The helical surface of the PerC transcriptional activator from Lonepinella koalarum poses a problem of mixed chemistry. Acidic and basic side chains lie among aliphatic and aromatic ones, so a binder must cover the nonpolar patches while compensating any charge it takes away from water.

Target sequence: MTTKKPTSIEDKARYRHWSEIASDAEKQGDYRTAAEAWNSAMHCANLKNQEWCAGRREFCERMIKRPFRG

Starting antibody Fv: VH: QVQLVESGGGVVQPGRSLRLSCAASGFTISTYSMHWVRQAPGKGLEWVAVIYYDEDFKYYADSVKGRFTISRDNSKNTLYLQMNSLRAEDTAVYYCARIRILIYRSGSSSAIWGQGTMVTVSS VL: DIQMTQSPSTLSASVGDRVTITCRASQSVSNWLAWYQQKPGKAPKLLIYKASNLASGVPLRFSGSGSGTEFTLTISSLQPDDFATYYCQQYYSRMTFGQGTKVEIK

Predicted starting complex, target first:
Amino acid sequence: MTTKKPTSIEDKARYRHWSEIASDAEKQGDYRTAAEAWNSAMHCANLKNQEWCAGRREFCERMIKRPFRG
Amino acid sequence: QVQLVESGGGVVQPGRSLRLSCAASGFTISTYSMHWVRQAPGKGLEWVAVIYYDEDFKYYADSVKGRFTISRDNSKNTLYLQMNSLRAEDTAVYYCARIRILIYRSGSSSAIWGQGTMVTVSS
Amino acid sequence: DIQMTQSPSTLSASVGDRVTITCRASQSVSNWLAWYQQKPGKAPKLLIYKASNLASGVPLRFSGSGSGTEFTLTISSLQPDDFATYYCQQYYSRMTFGQGTKVEIK
Repeated sequence: MTTKKPTSIEDKARYRHWSEIASDAEKQGDYRTAAEAWNSAMHCANLKNQEWCAGRREFCERMIKRPFRG
Repeated sequence: QVQLVESGGGVVQPGRSLRLSCAASGFTISTYSMHWVRQAPGKGLEWVAVIYYDEDFKYYADSVKGRFTISRDNSKNTLYLQMNSLRAEDTAVYYCARIRILIYRSGSSSAIWGQGTMVTVSS
Repeated sequence: DIQMTQSPSTLSASVGDRVTITCRASQSVSNWLAWYQQKPGKAPKLLIYKASNLASGVPLRFSGSGSGTEFTLTISSLQPDDFATYYCQQYYSRMTFGQGTKVEIK
């Protein structure tokens, strides 16, 4: 009876998967990987979390281009 | 030293239940997402289940959903897999694992696996 | 699910040989691919993550390449310690593993 489209449970699992990868990469200073993972997290997030992921990705992209000195 | 040790495997008949345990040492299990992965004899690896640190959210492979339950007891630093309605195709070595694909380069283990516990489901 | 297919299933090689193992995905996994080494009676050990990054403590003779649907693990000069089975694993959508490649030393 169920369709093959992702369920909300699957979206919640994917979000946790990608946000863990993104957070780990960010903490290690791997901002390229973090930005990619935040982007993936955003595609399976609710509206609030989409805004959060977009902000984190933008931060990571700035760090790639202009590393913070300090 | 970080270590995972599985136990609770054995030989059981189809339709029966087993509970696997995975004792963690050297790290706090509640701060990590934890996985079960199995390997049928002579076969490759198959992911089974995950419990995320975030609210203990649980997610299962389609092959075990509805029959298996992943859980943990943080006071005992132990991960569990309750396996119900066992089938012959569930026969495998079961590994618990802390899988963090991104590697911190210095001294940290990126993926920590136990030695596995064998589950055999046969008449 | 994304199916992962490895080739060859088994290979025999001598110490010093260059060994190449290929992994193909049924659909793009971008670069979200890992390689594991597993020795008999032991749990898998992570070798490569994100297609080409060496995991901590992994010898430099191991390297990974590829993106999208085709990936390669290379051992530049096979050592006795490298006798094992190797698995690719995608982590783009859930986790799926290749069926494994057994490397036997002649």

All structures and outcomes here are computed, not measured. Numbering is sequential along each chain; binder residues are marked heavy or light, and unmarked residues are the target's. Each mutant is made from and compared with the reference, the best design so far, initially the starting Fv.

## Mutant 1

Heavy R100→N with light Y92→V leaves predicted binding about level, and the reference stands. In CDR-H3, asparagine gives up the arginine's salt bridge and only grazes target D24. In CDR-L3, valine rests against W18, which tyrosine hardly reaches. The loss and gain may cancel, or both may matter little.

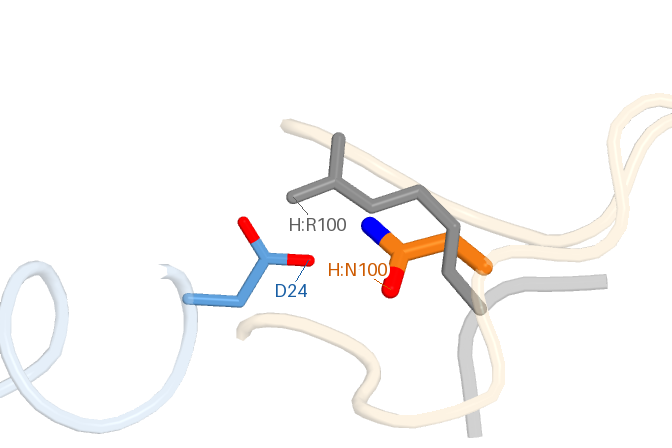
Heavy R100→N beside target D24, with the old side chain gray, the new one orange and the target blue. Only one of the repeated predictions is pictured each time, with dashes for its possible hydrogen bonds; some don't hold up in repeat predictions, and the text doesn't count them.

## Mutant 2

Heavy Y53→R and Y59→M give a far poorer predicted binder. In the reference, the first of these CDR-H2 tyrosines lies against target E20, and the second covers I9, E10 and A13. The mutant cannot be placed reliably, perhaps because flexible chains substitute badly for flat rings.

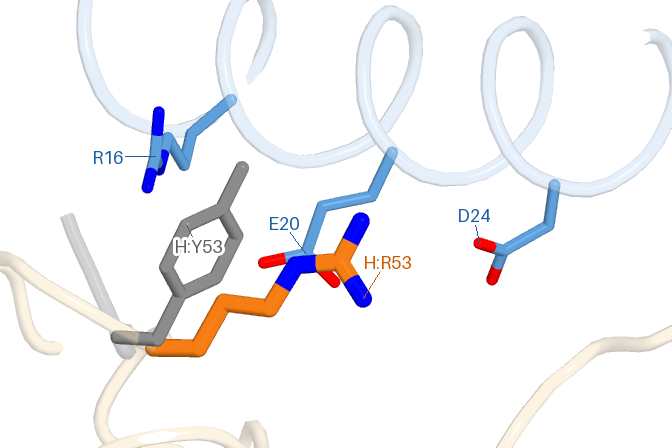
Heavy Y53→R near target R16, E20 and D24.

## Mutant 3

With light W32→Y and Y91→I, the Fv is a poorer predicted binder. The CDR-L1 tryptophan spans target W18, I21, T33 and E36, whereas tyrosine covers only W18. Light I91 keeps the backbone hydrogen bond to H17 but loses the ring's contact with H17 and I21. Heavy I103 gains contact with D24, while heavy L102 and light K50 no longer press against T33. Thinner coverage of this patch is the likely cost.

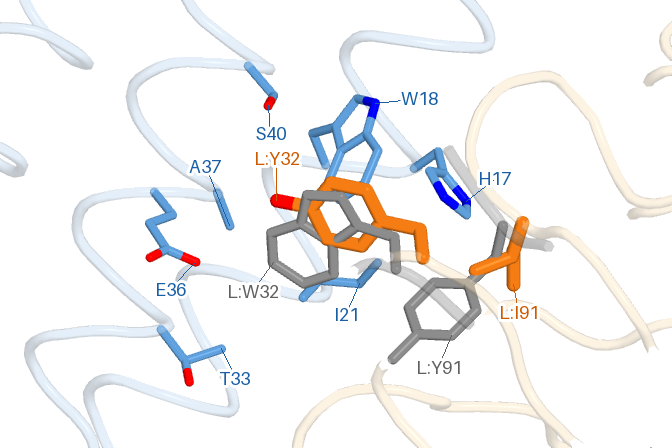
Light W32→Y and Y91→I among target H17, W18, I21, T33 and E36.

## Mutant 4

Heavy I101→F and light Y92→N give a better predicted binder, and both enter the reference. Phenylalanine brushes target I21, where isoleucine has no lasting contact. Light position 92 stays at the fringe of W18, and heavy L102 loses contact with T33. These small shifts do not explain the gain.

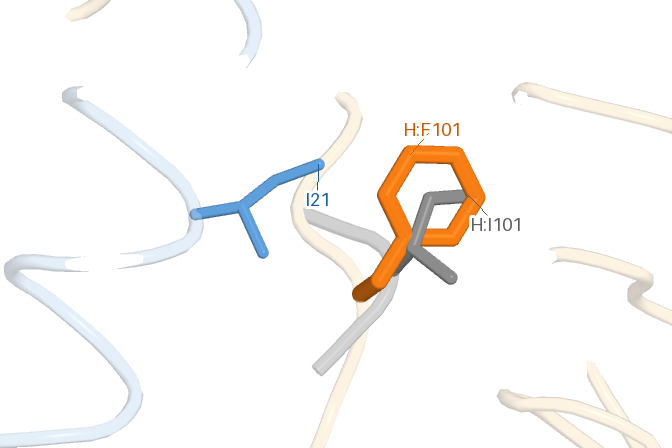
Heavy I101→F beside target I21.

## Mutant 5

Combining heavy T31→S with heavy F57→Y makes a much poorer predicted binder. Heavy position 31 has no persistent contact in either form. The CDR-H2 phenylalanine lies across target I9, K12, A13 and R16, and tyrosine loses I9. So does heavy Y59, and hydrogen bonds from heavy Y52 to A13 and from the heavy D54 backbone to R16 disappear, although light W32 gains A37. The added hydroxyl may unseat the loop.

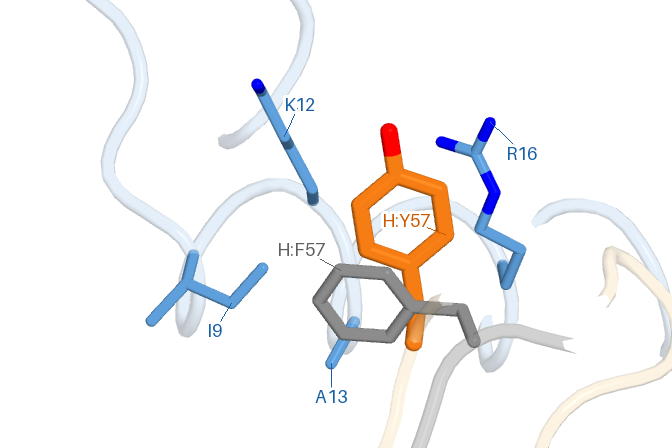
Heavy F57→Y against target I9, K12, A13 and R16.

## Mutant 6

The pair heavy S106→T and light W32→V yields a far poorer predicted binder, with no dependable model of the complex. The serine has no steady partner to lose, but the tryptophan covers target W18, I21 and T33. Valine is probably too small to span them.

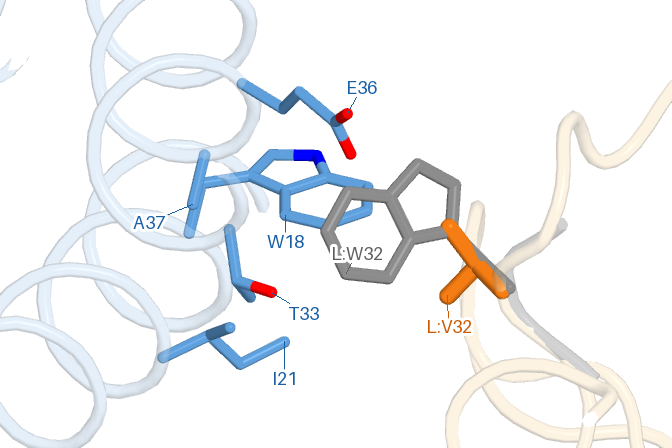
Light W32→V, overlaid on the reference pose, near target W18, I21 and T33.

## Mutant 7

Heavy F57→Y, now with heavy I103→L, again gives a much poorer predicted binder. Leucine skims target Q28 just as isoleucine does. Tyrosine keeps K12 and R16 but loses I9 and A13; heavy Y52 loses its hydrogen bond to A13, and heavy D54 its backbone bond and packing with R16. Similar damage alongside different companion mutations points to the tyrosine.

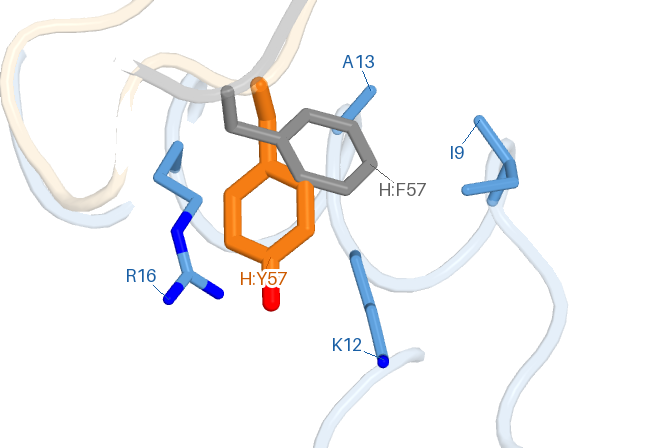
Heavy F57→Y beside target I9, K12, A13 and R16.

## Mutant 8

An Fv carrying heavy Y59→N and light N92→I is a far poorer predicted binder, and its placement is uncertain. Light N92 is marginal to target W18 in the reference, while heavy Y59 covers I9, E10 and A13. A short, polar amide is unlikely to replace that ring, though either mutation could contribute.

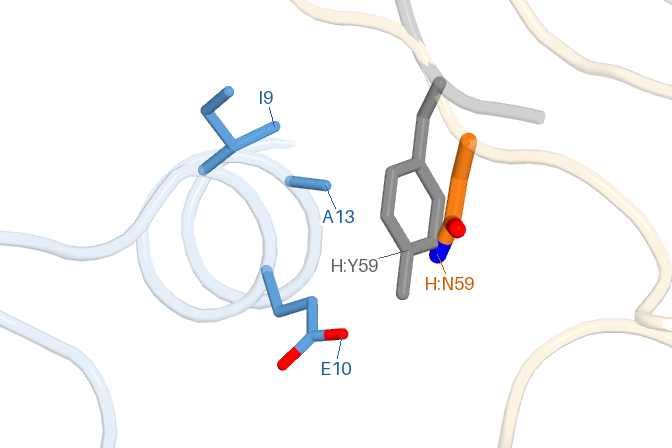
Heavy Y59→N near target I9, E10 and A13.

## Mutant 9

Heavy F57→L and the reversion light N92→Y produce a much poorer predicted binder. Leucine holds target K12 and A13 but not I9 or R16, and the heavy D54 backbone loses its hydrogen bond to R16. Light Y92 makes fuller contact with W18 than asparagine does, without rescuing the mutant. Hydrophobicity alone seems insufficient at heavy position 57.

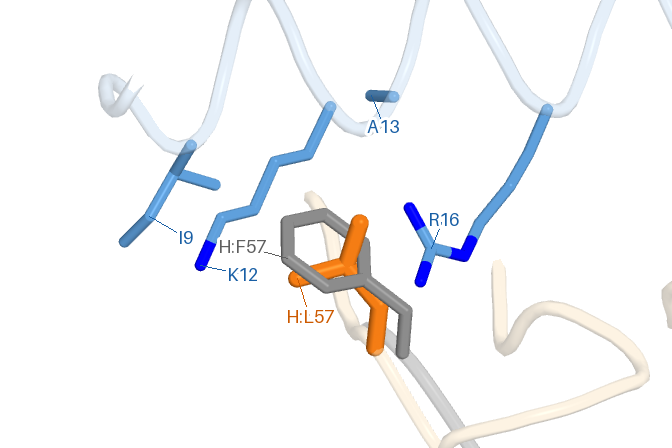
Heavy F57→L against target I9, K12, A13 and R16.

## Mutant 10

With heavy S33→D and F101→Y, the design is a far poorer predicted binder and finds no convincing orientation. In the reference, the CDR-H1 serine hydrogen-bonds to target E20, and the phenylalanine only grazes I21. Aspartate would replace a donor with a negative charge facing a carboxylate, a plausible source of repulsion.

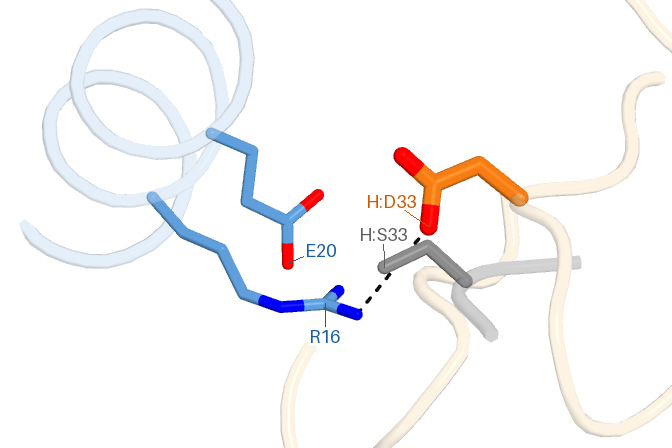
Heavy S33→D near target R16 and E20.

## Mutant 11

Heavy S106→T together with light K50→M makes a much poorer predicted binder, whose contacts cannot be assigned. The serine has no stable contact beforehand. The CDR-L2 lysine lies along target T33, hydrogen-bonds to it and forms a salt bridge with E36. Methionine has similar length but lacks the ammonium group, which probably matters here.

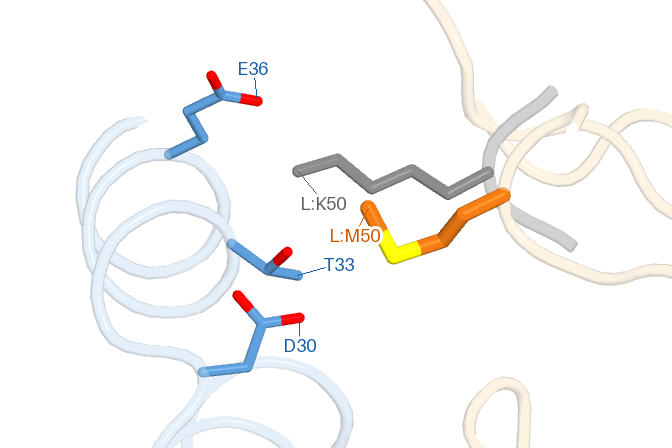
Light K50→M near target D30, T33 and E36.

## Mutant 12

Introducing heavy Y52→W and F57→V gives a far poorer predicted binder with no trustworthy geometry. Heavy Y52 ordinarily rests on target A13 and R16 and hydrogen-bonds to the A13 backbone, beside the stretch from I9 to R16 covered by heavy F57. Enlarging one ring and removing the other may spoil their joint fit to the helix.

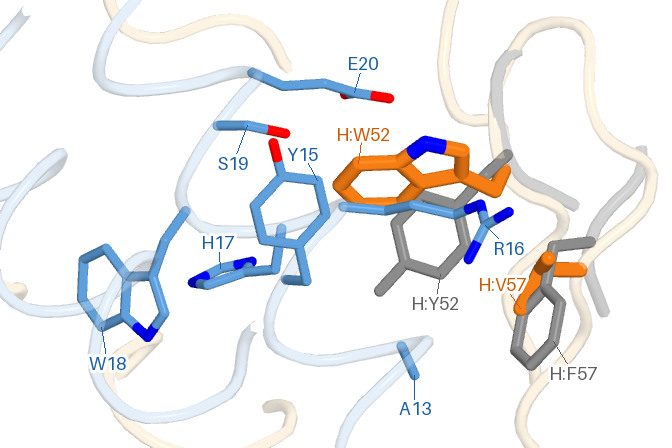
Heavy Y52→W and F57→V, overlaid on the reference pose, near target A13, R16, H17 and E20.

## Mutant 13

Heavy Y52→K paired with heavy I103→F is a much poorer predicted binder, and the complex is left unresolved. Lysine would trade the ring's contact with target A13 and R16 for a positive charge near that arginine. Phenylalanine adds bulk where isoleucine scarcely meets Q28. Either could be responsible.

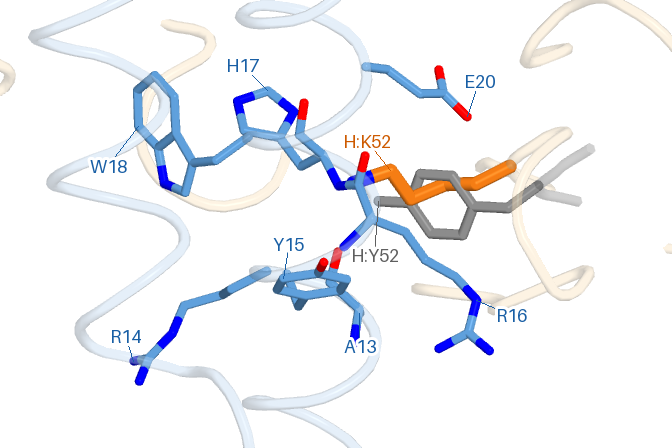
Heavy Y52→K, overlaid on the reference pose, near target A13, R16, H17 and E20.

## Mutant 14

The mutations heavy S33→H and Y52→N result in a far poorer predicted binder that cannot be positioned with confidence. Histidine may be too large for the serine's place beside target E20, and asparagine too short to cover A13 and R16.

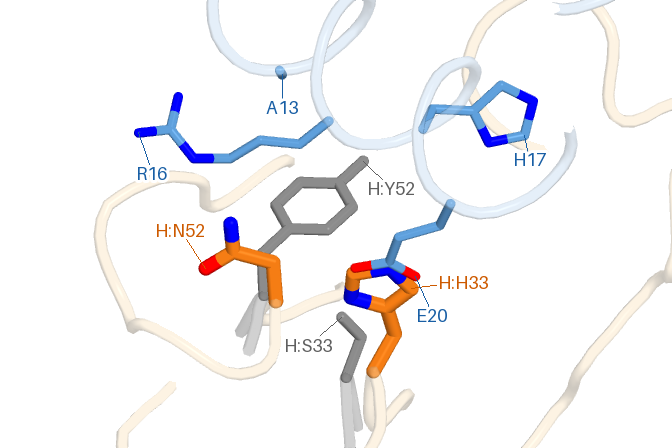
Heavy S33→H and Y52→N, overlaid on the reference pose, near target A13, R16, H17 and E20.

## Mutant 15

With heavy I103→V and light W32→F, the Fv is a much poorer predicted binder. Valine, like isoleucine, only brushes target Q28. Phenylalanine retains W18 but loses I21 and T33, and light Y91 no longer rests on H17. A new salt bridge from light K50 to D30 does not compensate. As in mutant 3, a single ring appears too small to replace the indole.

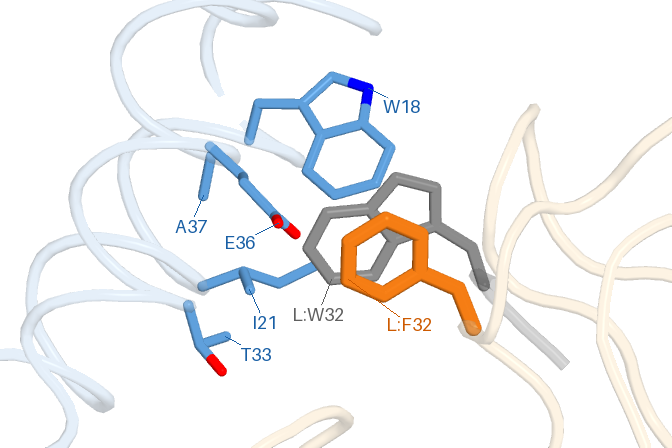
Light W32→F among target W18, I21, T33, E36 and A37.

## Mutant 16

Heavy Y32→R and I103→N make a better predicted binder, and both are kept. Where tyrosine has no steady contact, arginine lies along target E20 and forms a salt bridge with D24, despite the like charge of nearby K27. Asparagine turns a glancing contact with Q28 into side-chain and backbone hydrogen bonds, and the heavy F101 backbone also bonds to Q28. These polar gains seem to outweigh the lost hydrogen bond from heavy Y52 to A13, though neither mutation can be credited alone.

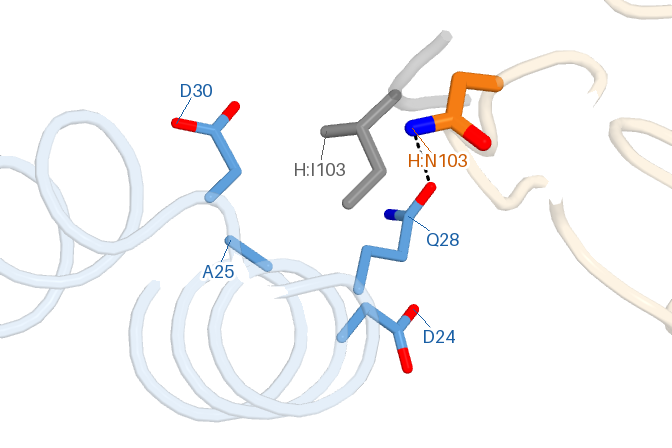
Heavy I103→N near target D24, A25, Q28 and D30.

## What the site asks of a binder

Mutant 16 is the best design overall, carrying heavy Y32→R, I101→F and I103→N with light Y92→N. It is a far better predicted binder than the starting Fv, and its interface is modelled with moderate confidence.

Final sequence: VH: QVQLVESGGGVVQPGRSLRLSCAASGFTISTRSMHWVRQAPGKGLEWVAVIYYDEDFKYYADSVKGRFTISRDNSKNTLYLQMNSLRAEDTAVYYCARIRFLNYRSGSSSAIWGQGTMVTVSS VL: DIQMTQSPSTLSASVGDRVTITCRASQSVSNWLAWYQQKPGKAPKLLIYKASNLASGVPLRFSGSGSGTEFTLTISSLQPDDFATYYCQQYNSRMTFGQGTKVEIK

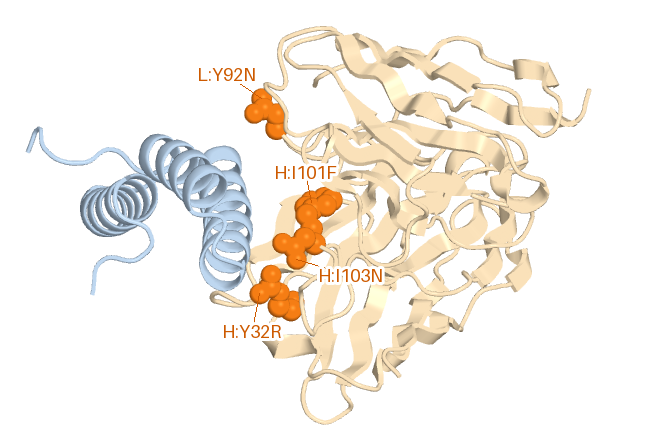
The final complex, with the target pale blue, the binder pale orange and side chains that differ from the start as orange spheres.

Because the mutations come in pairs, preferences at single positions are inferences. The predictions favor aromatic cover of two patches: heavy Y52, F57 and Y59 over the helix around target I9, A13 and R16, and light W32 and Y91 over H17, W18, I21 and T33. Ring identity appears to matter, with phenylalanine preferred at heavy 57 and the full indole at light 32.

Around these rings, the predictions favor complementary polar groups: a small donor at heavy 33 for target E20, a cation at light 50 for E36, and arginine at heavy 32 together with asparagine at heavy 103 for D24 and Q28. Acidic heavy D54 and E55 pair with R16 in the model but are untested, while heavy 100 and light 92 appear more tolerant of change. The changes to avoid, on these predictions, are shrinking the central rings, adding a hydroxyl at heavy 57, placing an acid opposite E20 and removing the charge that faces E36.